# Swapping side chains in a minibinder for a tannase-family hydrolase

An arginine stands at the rim of a largely aromatic patch on the target, an alpha/beta hydrolase of the tannase/feruloyl esterase family. A 71-residue minibinder meets this site with a helix and a strand.

Target sequence, possibly a single domain: MVRFKSRDPLFSRPYVDVDEWRDQPVRHRYVHGGFEGTECRFSFYFPPPEHYEGRFFQPLMAVTGIETAATMPAMHGFMIPDTIPFAFESGGYLVESNQGSTTMFPPEDRTIIYRASAAVASFSRVMAAEMYGDHRPYGYIYGGSGGAYKTIACFENCPGVWDGAVPFVMGTPMSCLTTSR

Starting binder: GEDEVVAALETKNEAYLLVRSADDPNRYRVVEAPAEDAPEVPGVDRHKLDLLKAFVKAFAGYELEVYLRER

Backbone model:
Amino acid sequence: MVRFKSRDPLFSRPYVDVDEWRDQPVRHRYVHGGFEGTECRFSFYFPPPEHYEGRFFQPLMAVTGIETAATMPAMHGFMIPDTIPFAFESGGYLVESNQGSTTMFPPEDRTIIYRASAAVASFSRVMAAEMYGDHRPYGYIYGGSGGAYKTIACFENCPGVWDGAVPFVMGTPMSCLTTSR
Amino acid sequence: GEDEVVAALETKNEAYLLVRSADDPNRYRVVEAPAEDAPEVPGVDRHKLDLLKAFVKAFAGYELEVYLRER
Repeated sequence: MVRFKSRDPLFSRPYVDVDEWRDQPVRHRYVHGGFEGTECRFSFYFPPPEHYEGRFFQPLMAVTGIETAATMPAMHGFMIPDTIPFAFESGGYLVESNQGSTTMFPPEDRTIIYRASAAVASFSRVMAAEMYGDHRPYGYIYGGSGGAYKTIACFENCPGVWDGAVPFVMGTPMSCLTTSR
Repeated sequence: GEDEVVAALETKNEAYLLVRSADDPNRYRVVEAPAEDAPEVPGVDRHKLDLLKAFVKAFAGYELEVYLRER
């Protein structure tokens, strides 16, 4: 049983229903789960220990409802493609969530998006400590378009959860939607 | 105050600079410059350099807003 101390009573009972090694797109430990009594679901993608440098990256999509977009090439054209190779080459693990909703529509309670995202990030640190030994990863949340708004909202409303936030600013062409460079 | 370059990452021909805003010390931006114009950044924070490396790789050529909290 994984011990987890939550700052949010709603997101206090995490569960894991998949925990397995996968070889695509690169070798990683995949962990899927959620928070009991909520619609929140998450995926963690952990690199082998020799590639890990104590960071995590948490992309936020403009839409909710999908915690497995990192392995769905069709979704990469609508968000941040190739996120697993990016995270691993940057010495981190990848954290993904459906942002607290099982549909593409945001929760009616606007606070659920950043509350769920924060709980997912916090639980990922528990799993990272189990995987790599006790430490505190440097956490980075990022996103473009509607995800940029959510990135700012997460960072401003959830102090202590992430160490940095990278919203993508509208303007000149944004290559952030491709990772094949 | 003035905006401050707090990290620099040089490639072959370009440098990517992490610049802290004088008006908001938690707000940063990533700026591209010719490599010969890159300033020295003594005692660079490894955390900031690692952040710059990660996001420049994915978003080279765009101006990025970055918000950081110190610890």

All structures and changes in binding described here come from computation, and none has been checked by experiment. Each mutant is made from and compared with the parent sequence, the best design so far.

## F55Y/L68V

The binder's helical Phe55 nestles among target Phe57, Phe86, Tyr140, Tyr142 and Val166, while its strand residue Leu68 grazes target Phe155, Asp163 and Gly164. The mutant is predicted to bind far worse and cannot be placed reliably. Burying a hydroxyl may be costly, though either swap could be responsible.

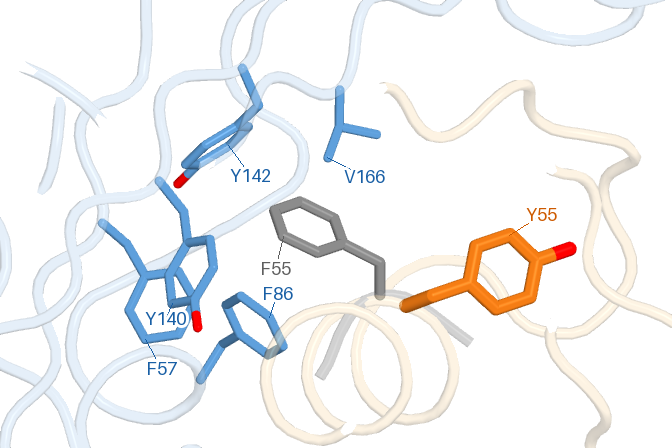
F55Y (old side chain gray, new orange) with target Phe57, Phe86, Tyr140, Tyr142 and Val166 (blue). Here and below, any dashes link polar atoms that lie close in one sampled model; only those that persist from model to model count as bonds in the text.

## K57N/L64M

Binder Lys57 forms a salt bridge from the helix to target Glu89, and binder Leu64 lies against target Val166 and Phe168. The pair is predicted to be neutral and is not kept. Methionine preserves leucine's contacts while asparagine loses the bridge, which therefore seems dispensable.

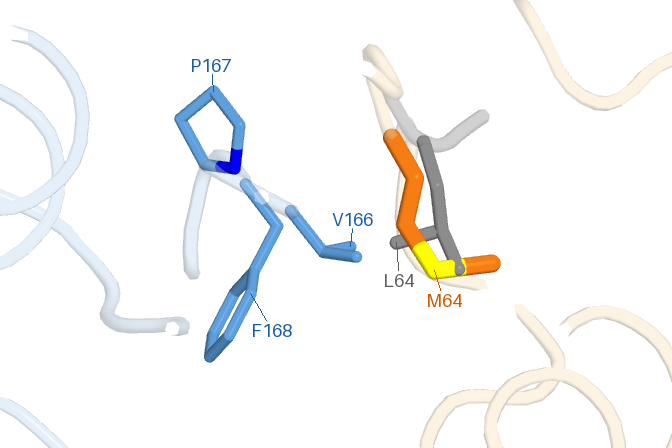
L64M beside target Val166, Pro167 and Phe168.

## F55W

This swap enlarges binder Phe55 within the target's aromatic cluster. It is expected to reduce affinity. No dependable binding mode emerges, perhaps because the indole is too bulky.

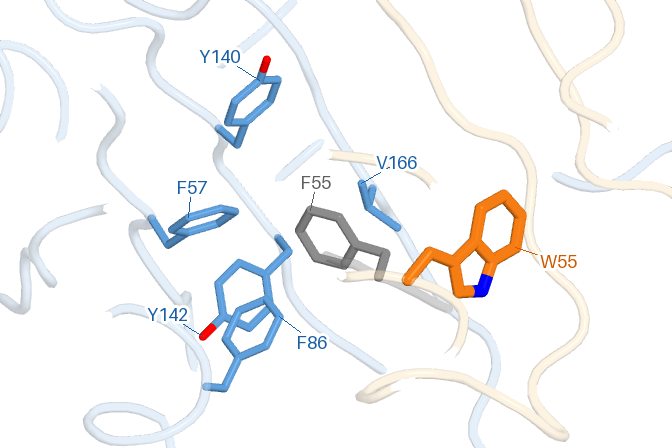
F55W among target Phe57, Phe86, Tyr140, Tyr142 and Val166.

## L51Q

Leu51, on the binder's helix, rests on target Tyr140. The mutant ranks lower. Its placement is uncertain, but a polar amide probably covers the ring less well than leucine.

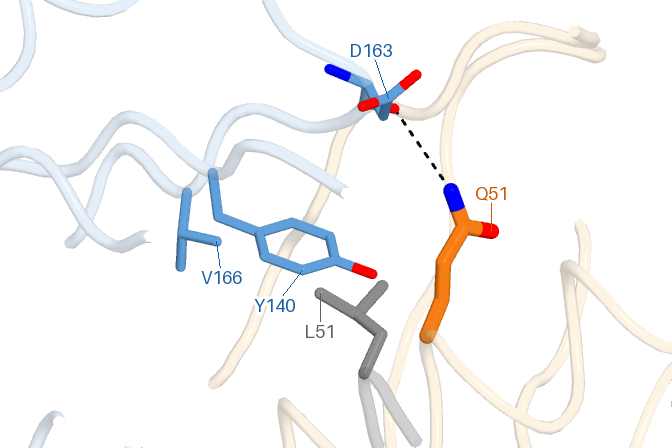
L51Q near target Tyr140, Asp163 and Val166.

## F59Y

Binder Phe59 reaches from a loop to target Phe168. The swap is predicted to be neutral, so the parent sequence stays. Tyrosine instead meets target Phe86 and Tyr142, apparently trading one aromatic surface for another.

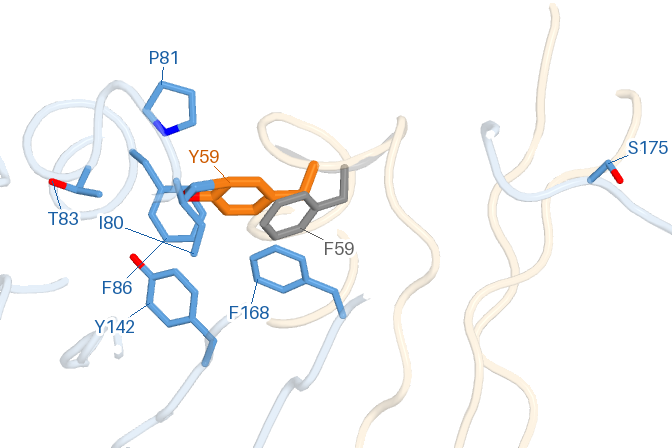
F59Y with target residues including Phe86, Tyr142 and Phe168.

## V66I/Y67G

On the binder's strand, Val66 touches target Val166, while Tyr67 covers target Phe155 and Pro167 and pairs its backbone with target Ala165. A weaker binder is expected, with no clear docking position. Glycine removes the ring and may loosen the strand, although isoleucine could also contribute.

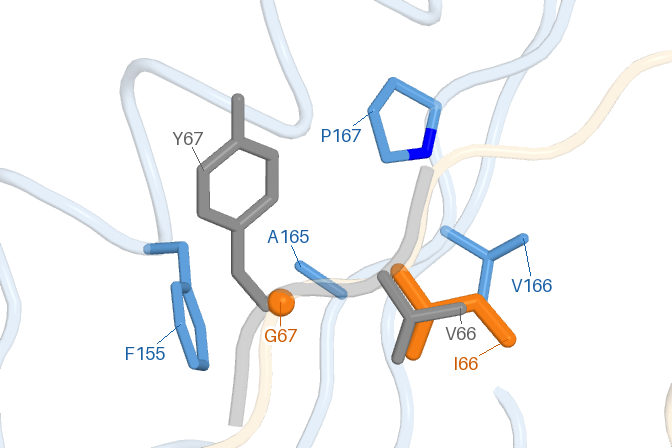
V66I/Y67G facing target Phe155, Ala165, Val166 and Pro167.

## H47E/L49Y

In the binder's helix, His47 contacts target Tyr138 and Tyr140, hydrogen-bonding to the latter, whereas Leu49 has no consistent partner. These swaps are expected to enhance affinity greatly, and both enter the parent sequence.

Binder Glu47 keeps histidine's interactions and adds a salt bridge to target Arg55, while binder Tyr49 makes no lasting contact. The new charge pair is the likeliest explanation, but neither swap is tested alone.

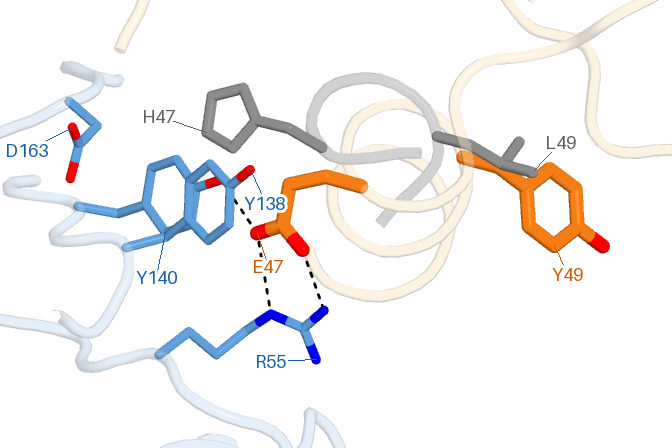
H47E/L49Y with target Arg55, Tyr138, Tyr140 and Asp163.

## D50F

The binder's helical Asp50 forms a salt bridge with target Arg55 but sits near the like-charged target Glu53. The swap is predicted to be strongly deleterious. Phenylalanine leans on target Arg55 and Ser90, and the binder shifts. Losing the bridge seems to outweigh any relief from repulsion.

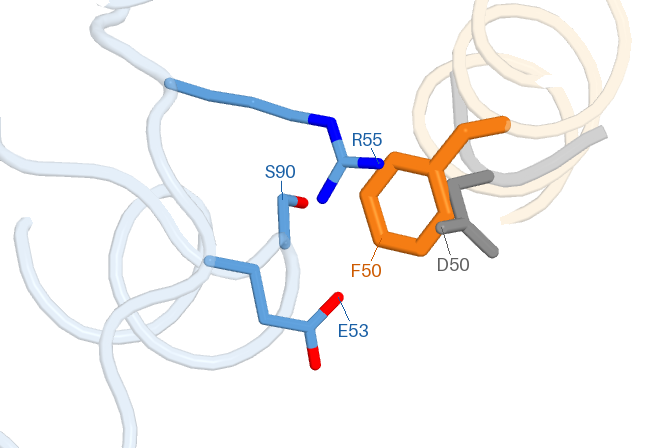
D50F beside target Glu53, Arg55 and Ser90.

## V66M

Binder Val66 lies against target Val166. With methionine here, the design is predicted to bind better and becomes the parent sequence.

The side chain keeps the same partner, and the gains appear along the binder's strand: Tyr62 and Leu64 contact target Phe168, and Glu63 makes a backbone hydrogen bond with target Val169. A longer, more flexible side chain may let the strand settle more closely.

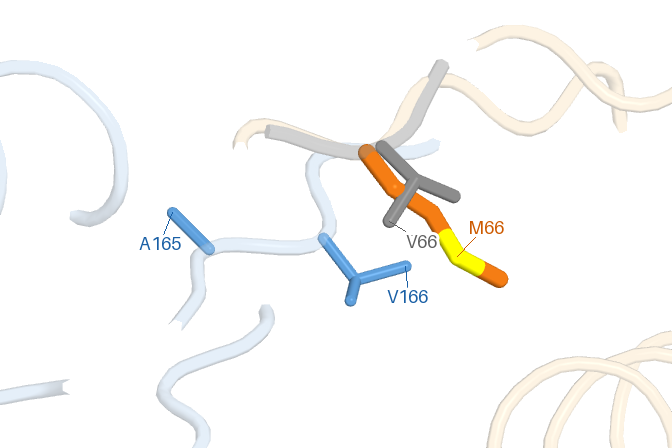
V66M next to target Ala165 and Val166.

## F55E

Binder Phe55 now touches target Phe57, Phe86, Tyr142 and Val166. The glutamate mutant ranks far lower and has no trustworthy modelled position. It presumably sacrifices ring packing and brings a charge into nonpolar surroundings.

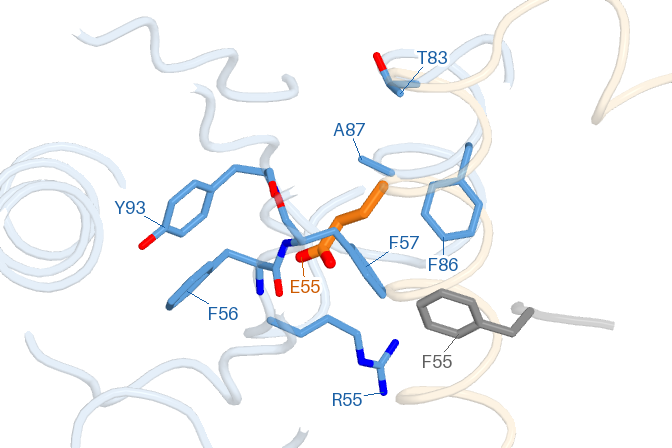
F55E overlaid on the parent's pose, with target residues including Arg55, Phe57 and Phe86.

## R46S/L68M

The binder's helical Arg46 pairs with target Glu53, and its Leu68 brushes target Tyr140, Asp163 and Gly164. This mutant is expected to be a much weaker binder. Serine loses the salt bridge, methionine remains peripheral, and binder Arg71 no longer packs against target Asp163. The missing bridge is a plausible cause, though not an isolated one.

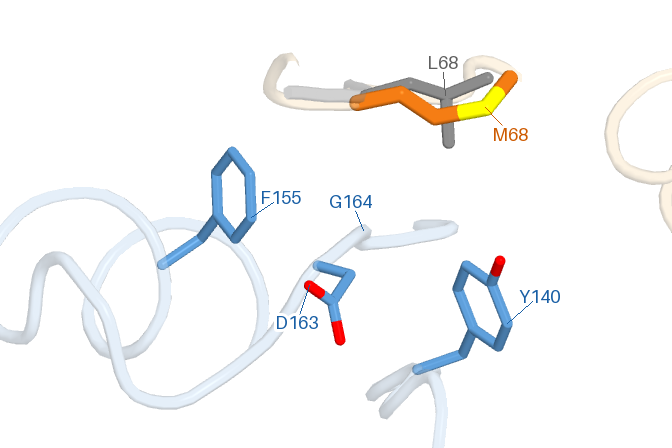
L68M near target Tyr140, Phe155, Asp163 and Gly164.

## F59M/E65R

Binder Phe59 now sits among target Pro81, Phe86, Tyr142 and Phe168, while binder Glu65 skims target Ala165, Val166 and Pro167. Predicted binding is far worse, and the complex is poorly defined. Loss of the ring, reversal of the strand's charge, or both may be to blame.

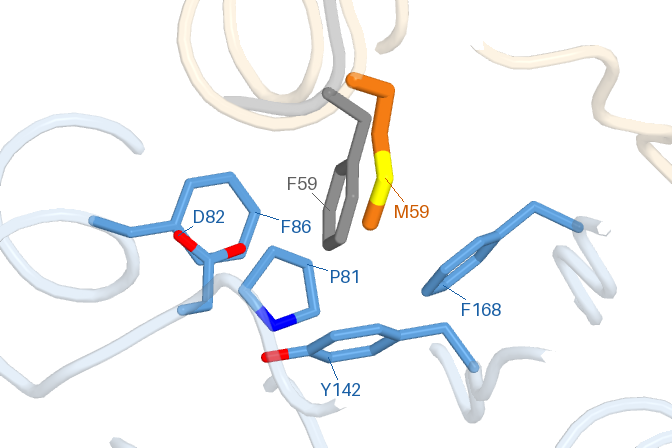
F59M amid target Pro81, Asp82, Phe86, Tyr142 and Phe168.

## Y62I/Y67A

Both swaps remove rings from the binder's strand: Tyr62 covers target Phe168, Val169 and Met170, and Tyr67 covers target Phe155 and Pro167. Together they are expected to reduce affinity sharply. No convincing arrangement is found, possibly because both ends of the strand lose their grip.

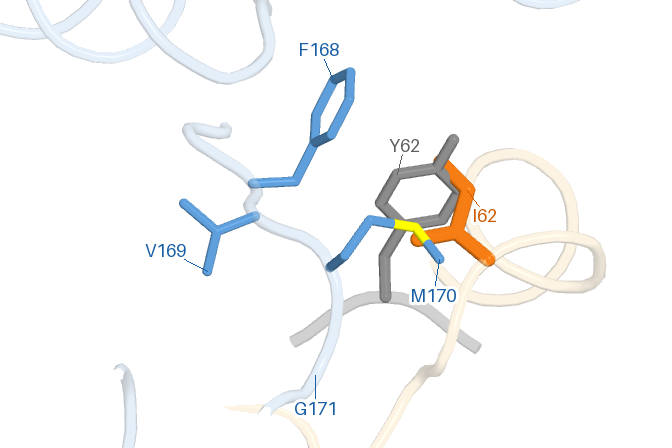
Y62I superimposed on the parent's pose, with target Phe168, Val169, Met170 and Gly171.

## G61M

Gly61, in a binder loop, shares a backbone hydrogen bond with target Gly171. The mutant ranks far lower, with its position unresolved. The loop may need glycine's unusual backbone angles, or may simply lack room for a side chain.

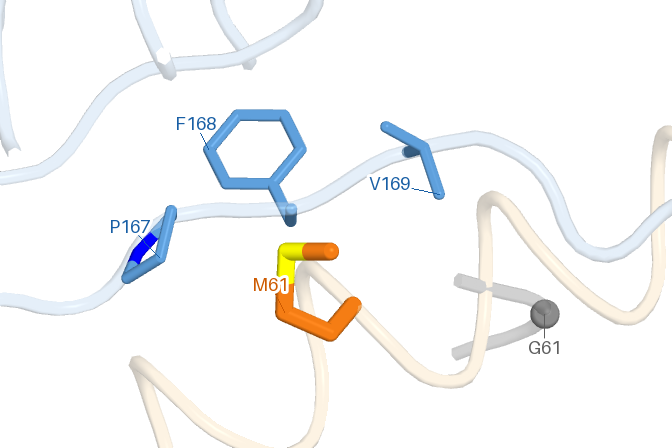
G61M laid over the parent's pose, near target Pro167, Phe168 and Val169.

## M66A/Y67L

Binder Met66 contacts target Val166, and binder Tyr67 lies across target Phe155 and Pro167. Shrinking both is predicted to be highly deleterious. Alanine scarcely reaches the target, while leucine keeps target Phe155 and the backbone bond to Ala165 but loses Pro167. Backbone pairing apparently cannot make up for thinner packing.

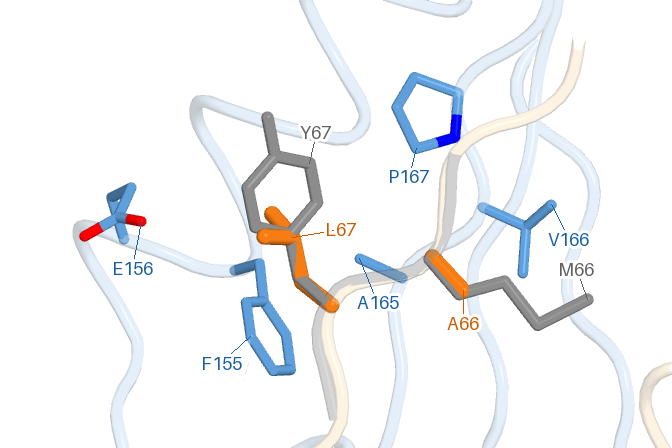
M66A/Y67L facing target Phe155, Glu156, Ala165, Val166 and Pro167.

## L68Y/R71Y

Binder Leu68 only grazes the site. The binder's terminal Arg71 forms a salt bridge with target Asp163, rests on target Tyr138 and hydrogen-bonds to the backbone of target Arg136, despite their like charges. The mutant is predicted to bind much worse.

Binder Tyr68 gains packing against target Tyr140, but binder Tyr71 makes only glancing contact. The added packing probably fails to repay the lost polar interactions.

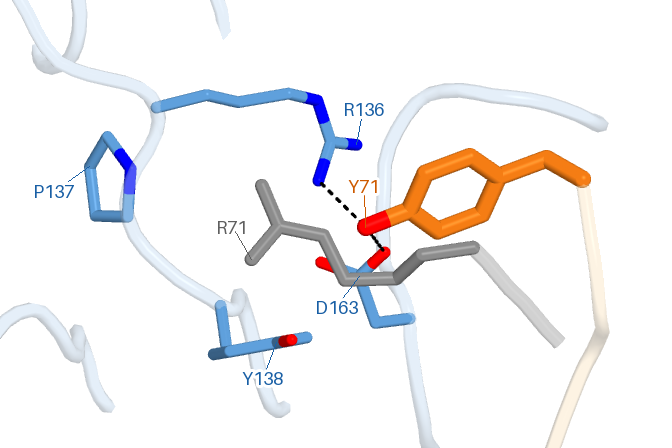
R71Y beside target Arg136, Pro137, Tyr138 and Asp163.

## The design carrying H47E/L49Y/V66M

The best design ranks far higher than the start, and its interface is modelled with confidence.

Final binder: GEDEVVAALETKNEAYLLVRSADDPNRYRVVEAPAEDAPEVPGVDREKYDLLKAFVKAFAGYELEMYLRER

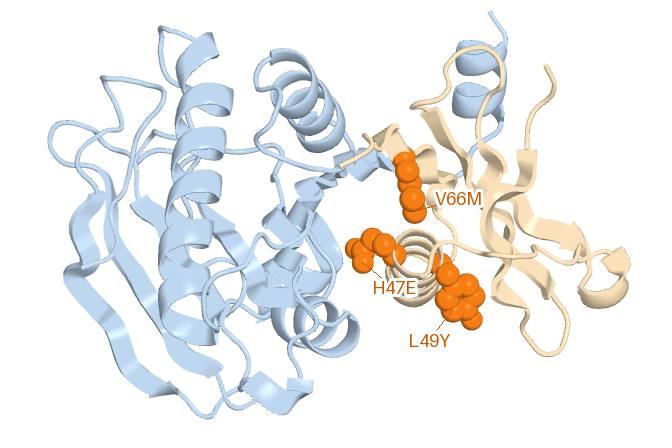
The final complex, with the target pale blue, the binder pale orange and the changed side chains as orange spheres.

## What this target wants

The predictions favor a nonpolar core built on binder Leu51, Phe55 and an aromatic residue at 59. Phenylalanine outranks both tryptophan and glutamate at 55, whereas 59 tolerates tyrosine in the starting design.

Along target residues 163 to 171, they favor backbone pairing backed by substantial side chains. The binder supplies Gly61 in the loop, followed by Tyr62, Met66 and Tyr67, although the evidence for the tyrosines comes from double swaps.

At the rim, they favor complementary charges: binder Glu47 and Asp50 for target Arg55, and probably binder Arg46 for target Glu53 and binder Arg71 for target Asp163. The changes to avoid, by these predictions, are polar side chains in the core, bulk at 61, trimming the strand's large side chains and removing those charge pairs.